The target is a predicted ABC-type ATPase from Thermomonosporaceae.

Target sequence: MSVLTVVVGPPCSGKTTYVQAHAQDGDIVIDLDLIAQALGSPVTHGHADAITRTAQAARRAAITTAIRQHHRGARVWIVECDPSRQRRAEYHRAGARFVPMQASRAELHRRAADRPPHWHTLIDQQLARQSPQTHDRDARTTRTGRW

Starting binder sequence: GKKLTKEEEEEIDENFLEAFKVLQKLARKEVSIEQAEGALKNLESQLKKLEDDEDNRELKTALQAMIYALKKYIEKEKKQ

All structures and binding outcomes here are predictions from a model, and none has been measured experimentally.

## Step 1

Glu10→Asn in binder helix 1, together with Ala62→Gly in helix 3, is expected to reduce affinity. Asn10 hydrogen-bonds to target Gln69 and Arg72 but cannot keep the glutamate's salt bridge to that arginine. Gly62 lacks the methyl group that rested on target Ala58. Either loss could be responsible, and the starting sequence remains the working design.

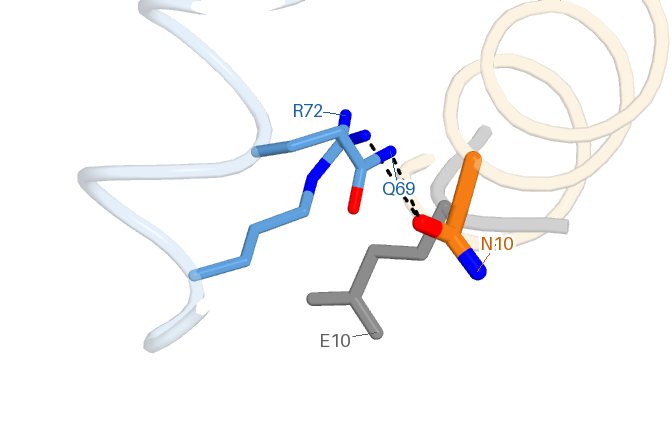
Glu10→Asn beside target Gln69 and Arg72, with the old side chain in gray, the new one in orange and target residues in blue. Dashes in these pictures mark polar contacts in a single prediction; the text follows the consensus of the predictions, so the two can differ.

## Step 2

Predicted affinity rises with Ala65→Ile in binder helix 3. The alanine only grazes target Leu39 and Thr54, whereas isoleucine packs against both and reaches Ala57 and Ala58. The larger, branched side chain probably fills unused space over this mostly nonpolar patch. Binder Glu58 also gains a hydrogen bond to target Thr64. Ile65 enters the working design.

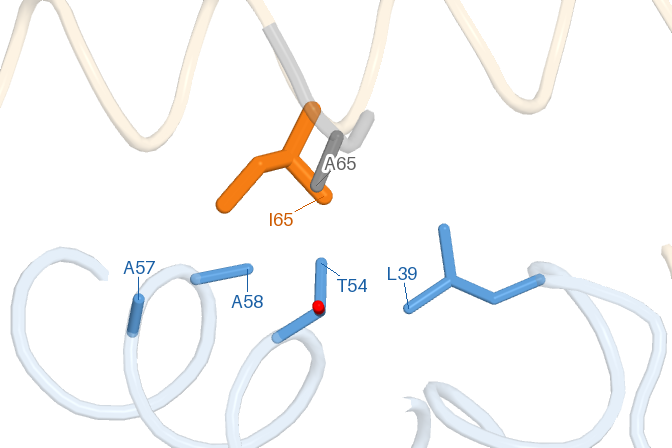
Ala65→Ile with target Leu39, Thr54, Ala57 and Ala58.

## Step 3

Ala27→Gly in binder helix 1 and Lys72→Arg in helix 3 are together expected to enhance affinity. Glycine gives up the alanine's packing against target Gln37, retaining only faint contact there and with Ala38. Arginine brushes target Ala38, Leu39 and Gly40, where lysine had no stable partner. These marginal contacts do not explain the gain. Both replacements are carried forward.

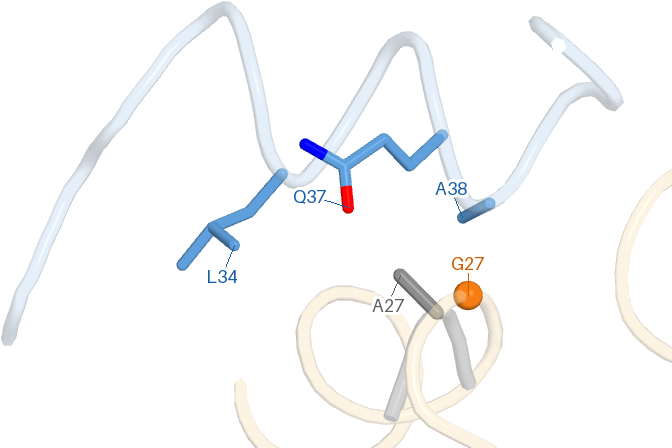
Ala27→Gly with target Leu34, Gln37 and Ala38.

## Step 4

Phe20→Leu and Lys21→Gln, both in binder helix 1, leave predicted affinity about the same. The phenylalanine spans target Ile30, Ile35 and Ala62, but leucine reaches only Ile35. Gln21 replaces a glancing contact with target Gly26 by lying against Ile28 and hydrogen-bonding to the Val29 backbone. The gain and loss may offset each other. Neither replacement is kept.

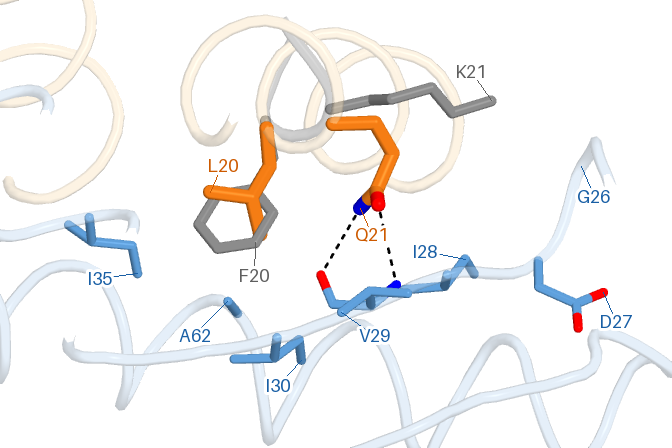
Phe20→Leu and Lys21→Gln with target Ile28, Val29, Ile30, Ile35 and Ala62.

## Step 5

With Leu23→Phe in binder helix 1, predicted affinity is essentially unchanged. The ring preserves the leucine's contacts with target Ile35 and Ala38 and extends to Leu39. This patch appears to accept either hydrophobic side chain without rewarding extra size, and Leu23 stays.

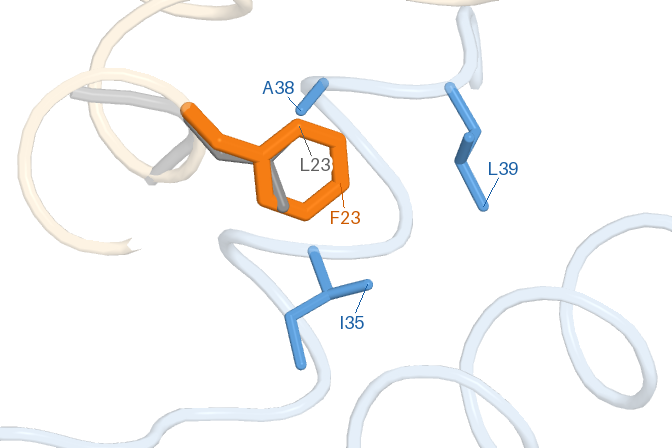
Leu23→Phe with target Ile35, Ala38 and Leu39.

## Step 6

Predicted affinity falls when Asp13→Glu is combined with Lys21→Gln in binder helix 1. Like the aspartate, Glu13 touches target Thr65 and forms salt bridges with Arg68 and Arg72. Gln21 again bonds to the target Val29 backbone, while binder Leu23 loses contact with target Ile35. The longer acid may fit less well, but its effect is not isolated. The pair is discarded.

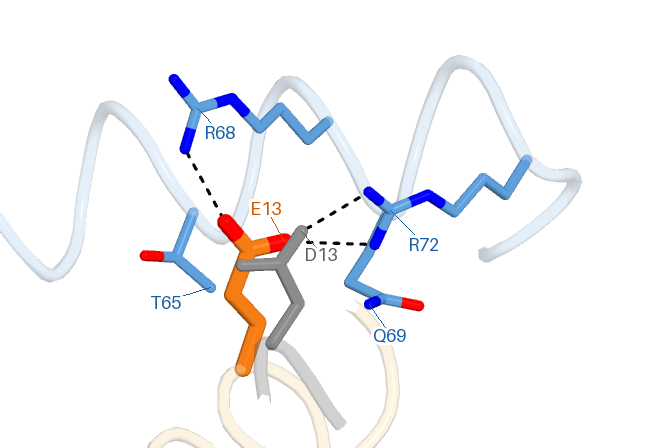
Asp13→Glu with target Thr65, Arg68, Gln69 and Arg72.

## Step 7

Glu14→Gln in binder helix 1 is expected to reduce affinity. The glutamate scarcely meets target Gln69, whereas glutamine hydrogen-bonds to it and lies against target Arg72. However, that arginine loses its salt bridge with binder Asp13 and its packing with Glu10, and binder Gln24 loses its bond to the target Asp31 backbone. Negative charge near the arginine may matter more than the added contacts. Glu14 is retained.

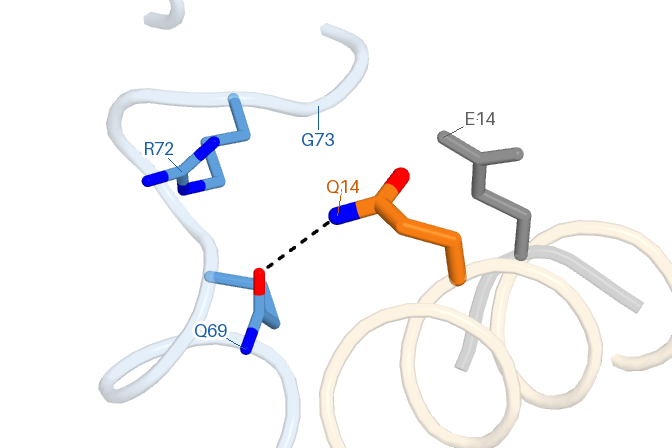
Glu14→Gln with target Gln69, Arg72 and Gly73.

## Step 8

Ala62→Leu in binder helix 3 lowers predicted affinity sharply. Leucine adds target Ala61 to the existing contact with Ala58, but helix 1 suffers: binder Phe16 loses target Ala61, Leu23 loses Ile35, and Gln24 loses its bond to the Asp31 backbone. The extra bulk probably crowds a closely fitted part of the interface. The working design keeps its alanine.

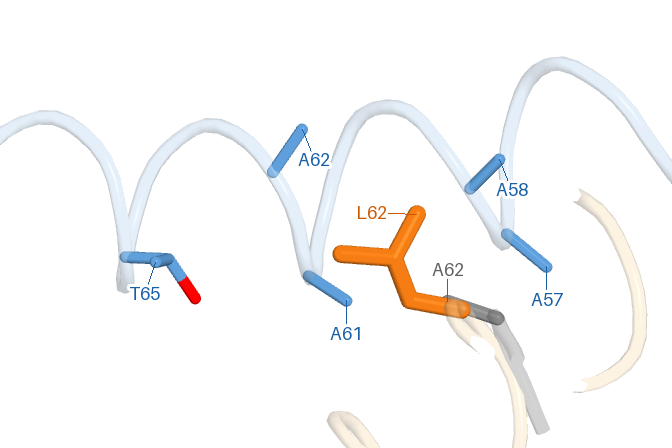
Ala62→Leu with target Ala57, Ala58, Ala61, Ala62 and Thr65.

## Step 9

Little change in predicted affinity follows Lys21→Gln in binder helix 1 and Leu63→Ile in helix 3. Gln21 once more meets target Ile28 and the Val29 backbone, and neither residue at position 63 makes lasting contact with the target. The extra hydrogen bond brings no evident benefit, perhaps because it displaces equally good bonds to water. Neither replacement is adopted.

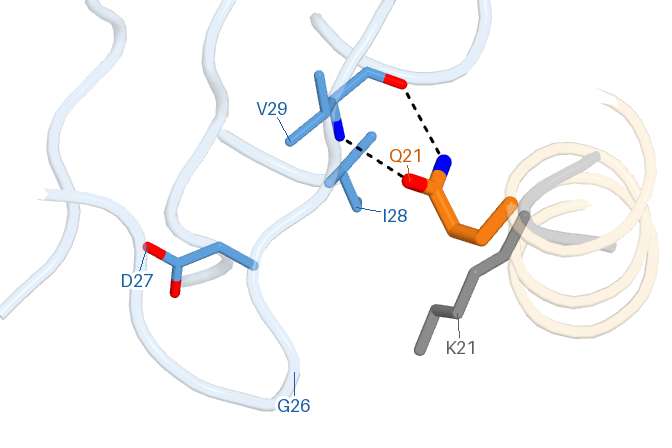
Lys21→Gln with target Gly26, Asp27, Ile28 and Val29.

## Step 10

Leu26→Ile in binder helix 1, paired with Arg72→Leu in helix 3, leaves predicted affinity roughly level. Isoleucine rests against target Ala38 just as leucine does, while Leu72 loses the arginine's faint contacts with target Ala38, Leu39 and Gly40. Those contacts seem dispensable. The working design is unchanged.

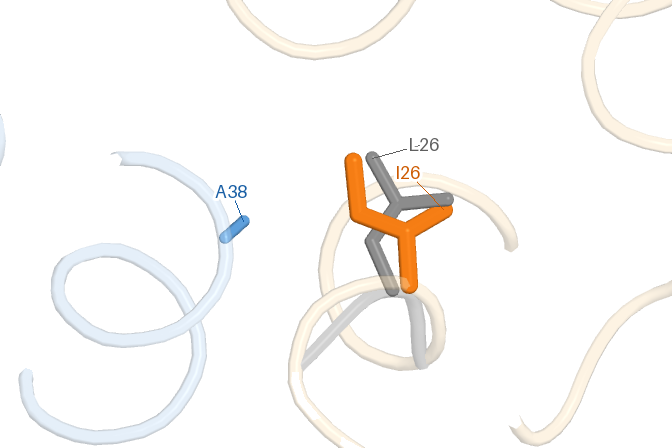
Leu26→Ile beside target Ala38.

## Step 11

Predicted affinity falls steeply with Glu14→Leu in binder helix 1 and Ala69→Tyr in helix 3. The original residues lie near target Gln69 and near target Ala38 and Leu39, respectively, but the variant has no reliably modelled binding position. A tyrosine may be too large for the alanine's space, and the lost charge may also contribute. Both replacements are dropped.

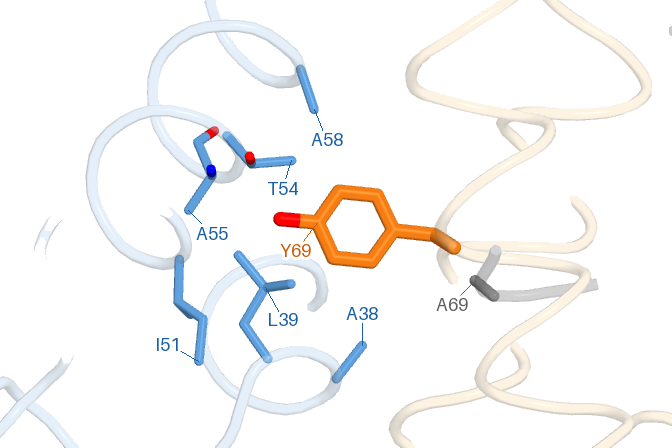
Ala69→Tyr with target Ala38, Leu39, Ile51, Thr54, Ala55 and Ala58.

## Step 12

Phe20→Tyr in binder helix 1 and Arg72→Leu in helix 3 are expected to reduce affinity greatly. Tyrosine keeps the ring's hydrophobic contacts and hydrogen-bonds to the target Val29 backbone, while Leu72 only skims target Leu39 and Gly40. Binder Gln24 loses its hold on target Asp31 and Ile35, and Asp13 loses its salt bridge to target Arg72. Since Leu72 is tolerated in step 10, the likelier cause is the added hydroxyl, which may displace Gln24. Neither replacement is kept.

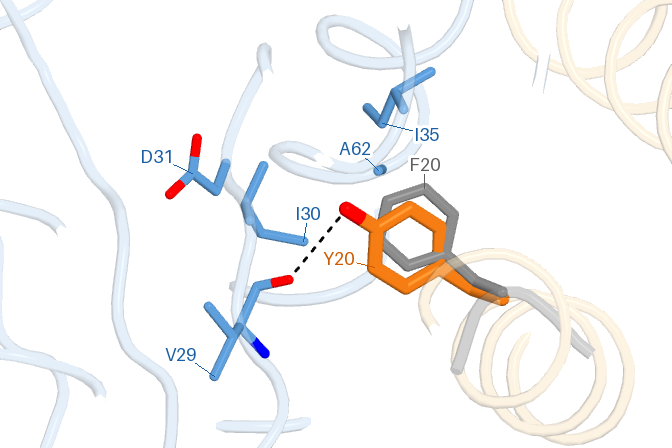
Phe20→Tyr with target Val29, Ile30, Asp31, Ile35 and Ala62.

## Step 13

Arg28→Ser in binder helix 1 and Arg72→Tyr in helix 3 have no clear effect on predicted affinity. Arg28 lightly touches target Gln20, Leu34 and Gln37, and neither new side chain engages the target consistently. Both positions appear peripheral, and the arginines remain.

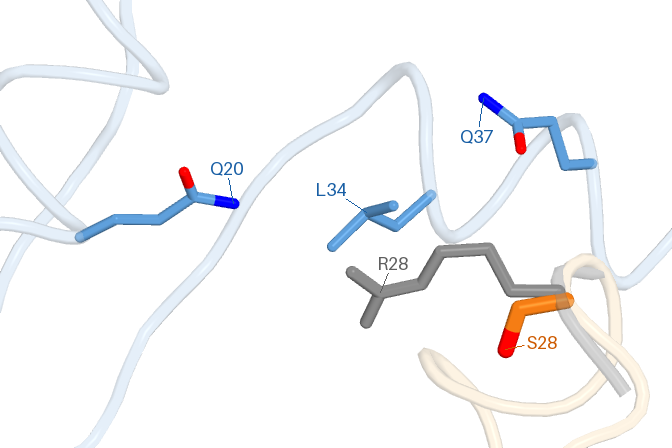
Arg28→Ser with target Gln20, Leu34 and Gln37.

## Step 14

A large drop in predicted affinity accompanies Glu14→Ser and Leu23→Arg in binder helix 1. The model cannot place this variant on the target with confidence, so its contacts are unknown. Arginine would bring a charge to the nonpolar patch at target Ile35 and Ala38, and serine removes the acid near target Gln69. Either could be harmful, and both are rejected.

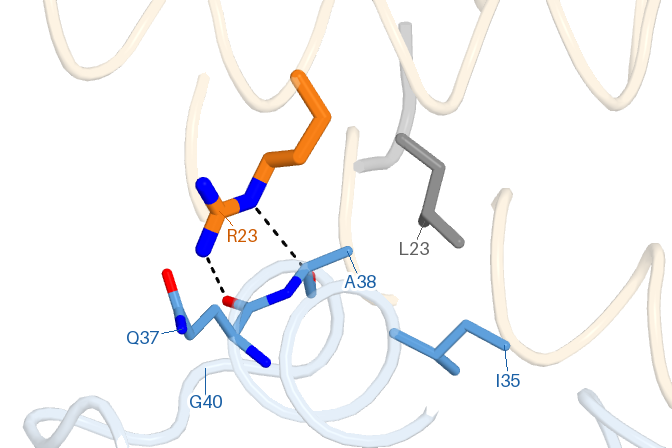
Leu23→Arg with target Ile35, Gln37, Ala38 and Gly40.

## Step 15

Glu58→Met and Ile65→Arg, both in binder helix 3, lower predicted affinity. Methionine still lies along target Arg60 but cannot form the salt bridge. Arg65 retains only target Thr54, giving up Leu39, Ala57 and Ala58. The target's Arg72 also switches its salt bridge from binder Glu10 to Glu9. Lost charge pairing and lost hydrophobic packing are both plausible causes, and the working design stands.

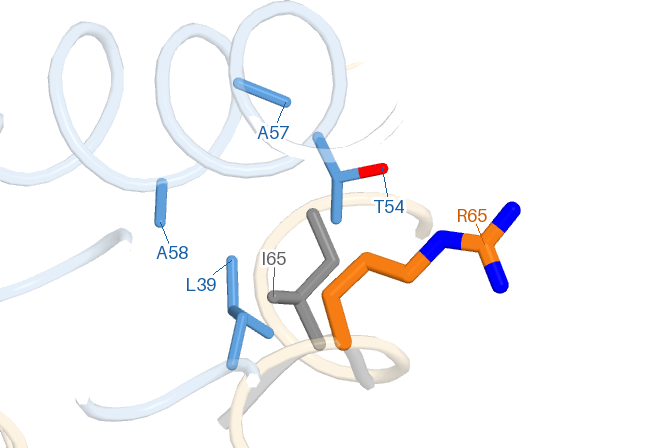
Ile65→Arg with target Leu39, Thr54, Ala57 and Ala58.

## Step 16

Predicted affinity falls markedly with Phe16→Leu and Arg28→Asn in binder helix 1. The phenylalanine covers target Ala61, Ala62 and Thr65, whereas leucine reaches only Thr65. Asn28 makes no steady contact, and binder Ala62 parts from target Ala58. Given the tolerance of Ser28 in step 13, the loss of the broad ring over the target's small side chains is the more probable cause. The pair is not carried forward.

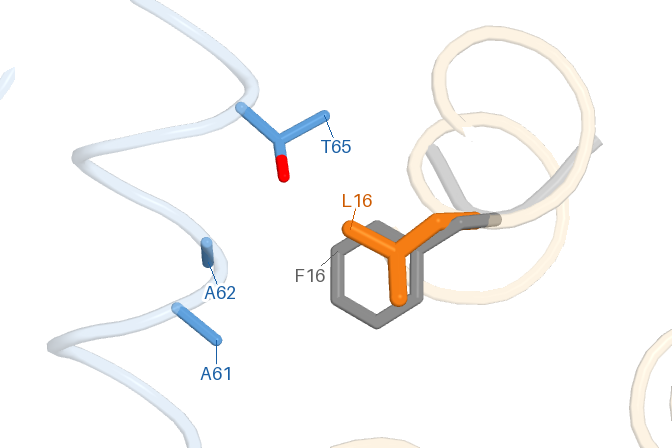
Phe16→Leu with target Ala61, Ala62 and Thr65.

## Step 17

Leu17→Asn in binder helix 1 is expected to reduce affinity. Asparagine still touches target Ile28 and Thr65, even hydrogen-bonding to the latter, but no longer reaches Gln69. Binder Lys21 gains a bond to the target Gly26 backbone, while Gln24 shifts its packing from target Ile35 to Val29. The new polar contacts apparently do not make up for the lost hydrophobic side chain, so Leu17 stays.

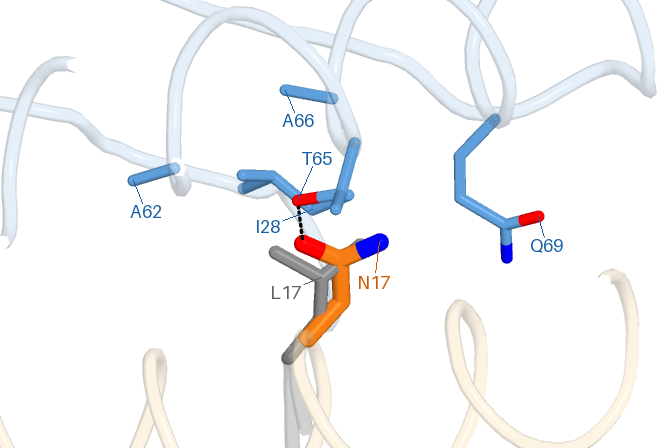
Leu17→Asn with target Ile28, Ala62, Thr65, Ala66 and Gln69.

## Step 18

Predicted affinity holds about steady with Arg28→Ile in binder helix 1 and Arg72→Ser in helix 3. Ile28 only grazes target Gln37, and Ser72 loses the arginine's light contacts. As in step 13, these edge positions seem to accept quite different chemistry. Neither replacement is adopted.

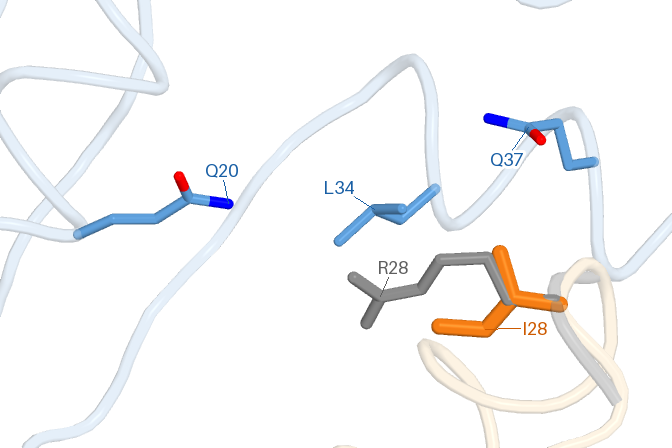
Arg28→Ile with target Gln20, Leu34 and Gln37.

## The final design

The best design overall is the working design from step 3, carrying Ala27→Gly, Ala65→Ile and Lys72→Arg. Its predicted affinity is far higher than that of the starting binder, and its interface is modelled with confidence.

Final binder sequence: GKKLTKEEEEEIDENFLEAFKVLQKLGRKEVSIEQAEGALKNLESQLKKLEDDEDNRELKTALQIMIYALKRYIEKEKKQ

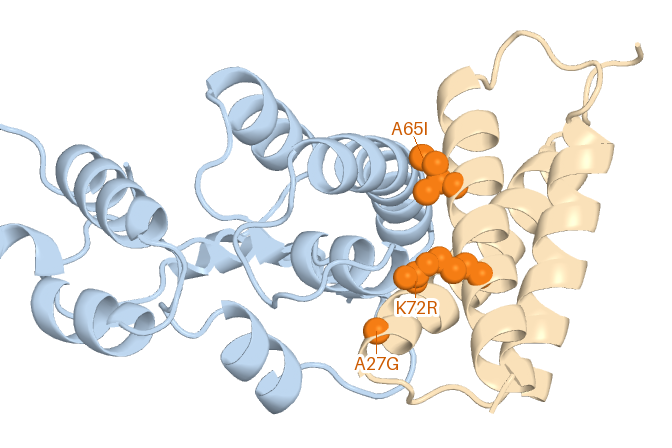
The final complex, with the target in pale blue, the binder in pale orange and side chains that differ from the start as orange spheres.

## What the predictions favor

The predictions favor a hydrophobic center on binder helix 1. This means phenylalanine at 16 over target Ala61, Ala62 and Thr65, leucine at 17 against target Ile28, and nonpolar side chains at 20, 23 and 26 along target Ile30, Ile35 and Ala38. Binder Gln24 adds hydrogen bonds to the target's Val29 and Asp31 backbone. On helix 3, they favor isoleucine at 65 to fill the patch around target Leu39 and Ala58, with alanine at 62 and probably a small residue at 69.

Around this center, the favored side chains are acidic: binder Glu10 and Asp13 facing target Arg72 and Arg68, Glu14 nearby, and Glu58 facing target Arg60. Binder positions 28 and 72 appear permissive, and Gly27 is supported only in combination with binder Arg72.

The predictions disfavor bulk at binder position 62, asparagine at 17 and loss of the charge at 14. Less certainly, because each comes with a second replacement, they disfavor leucine at 16, tyrosine at 20 or 69, and arginine at 23 or 65. Added hydrogen bonds do not by themselves raise predicted affinity, particularly when they disturb existing packing or salt bridges.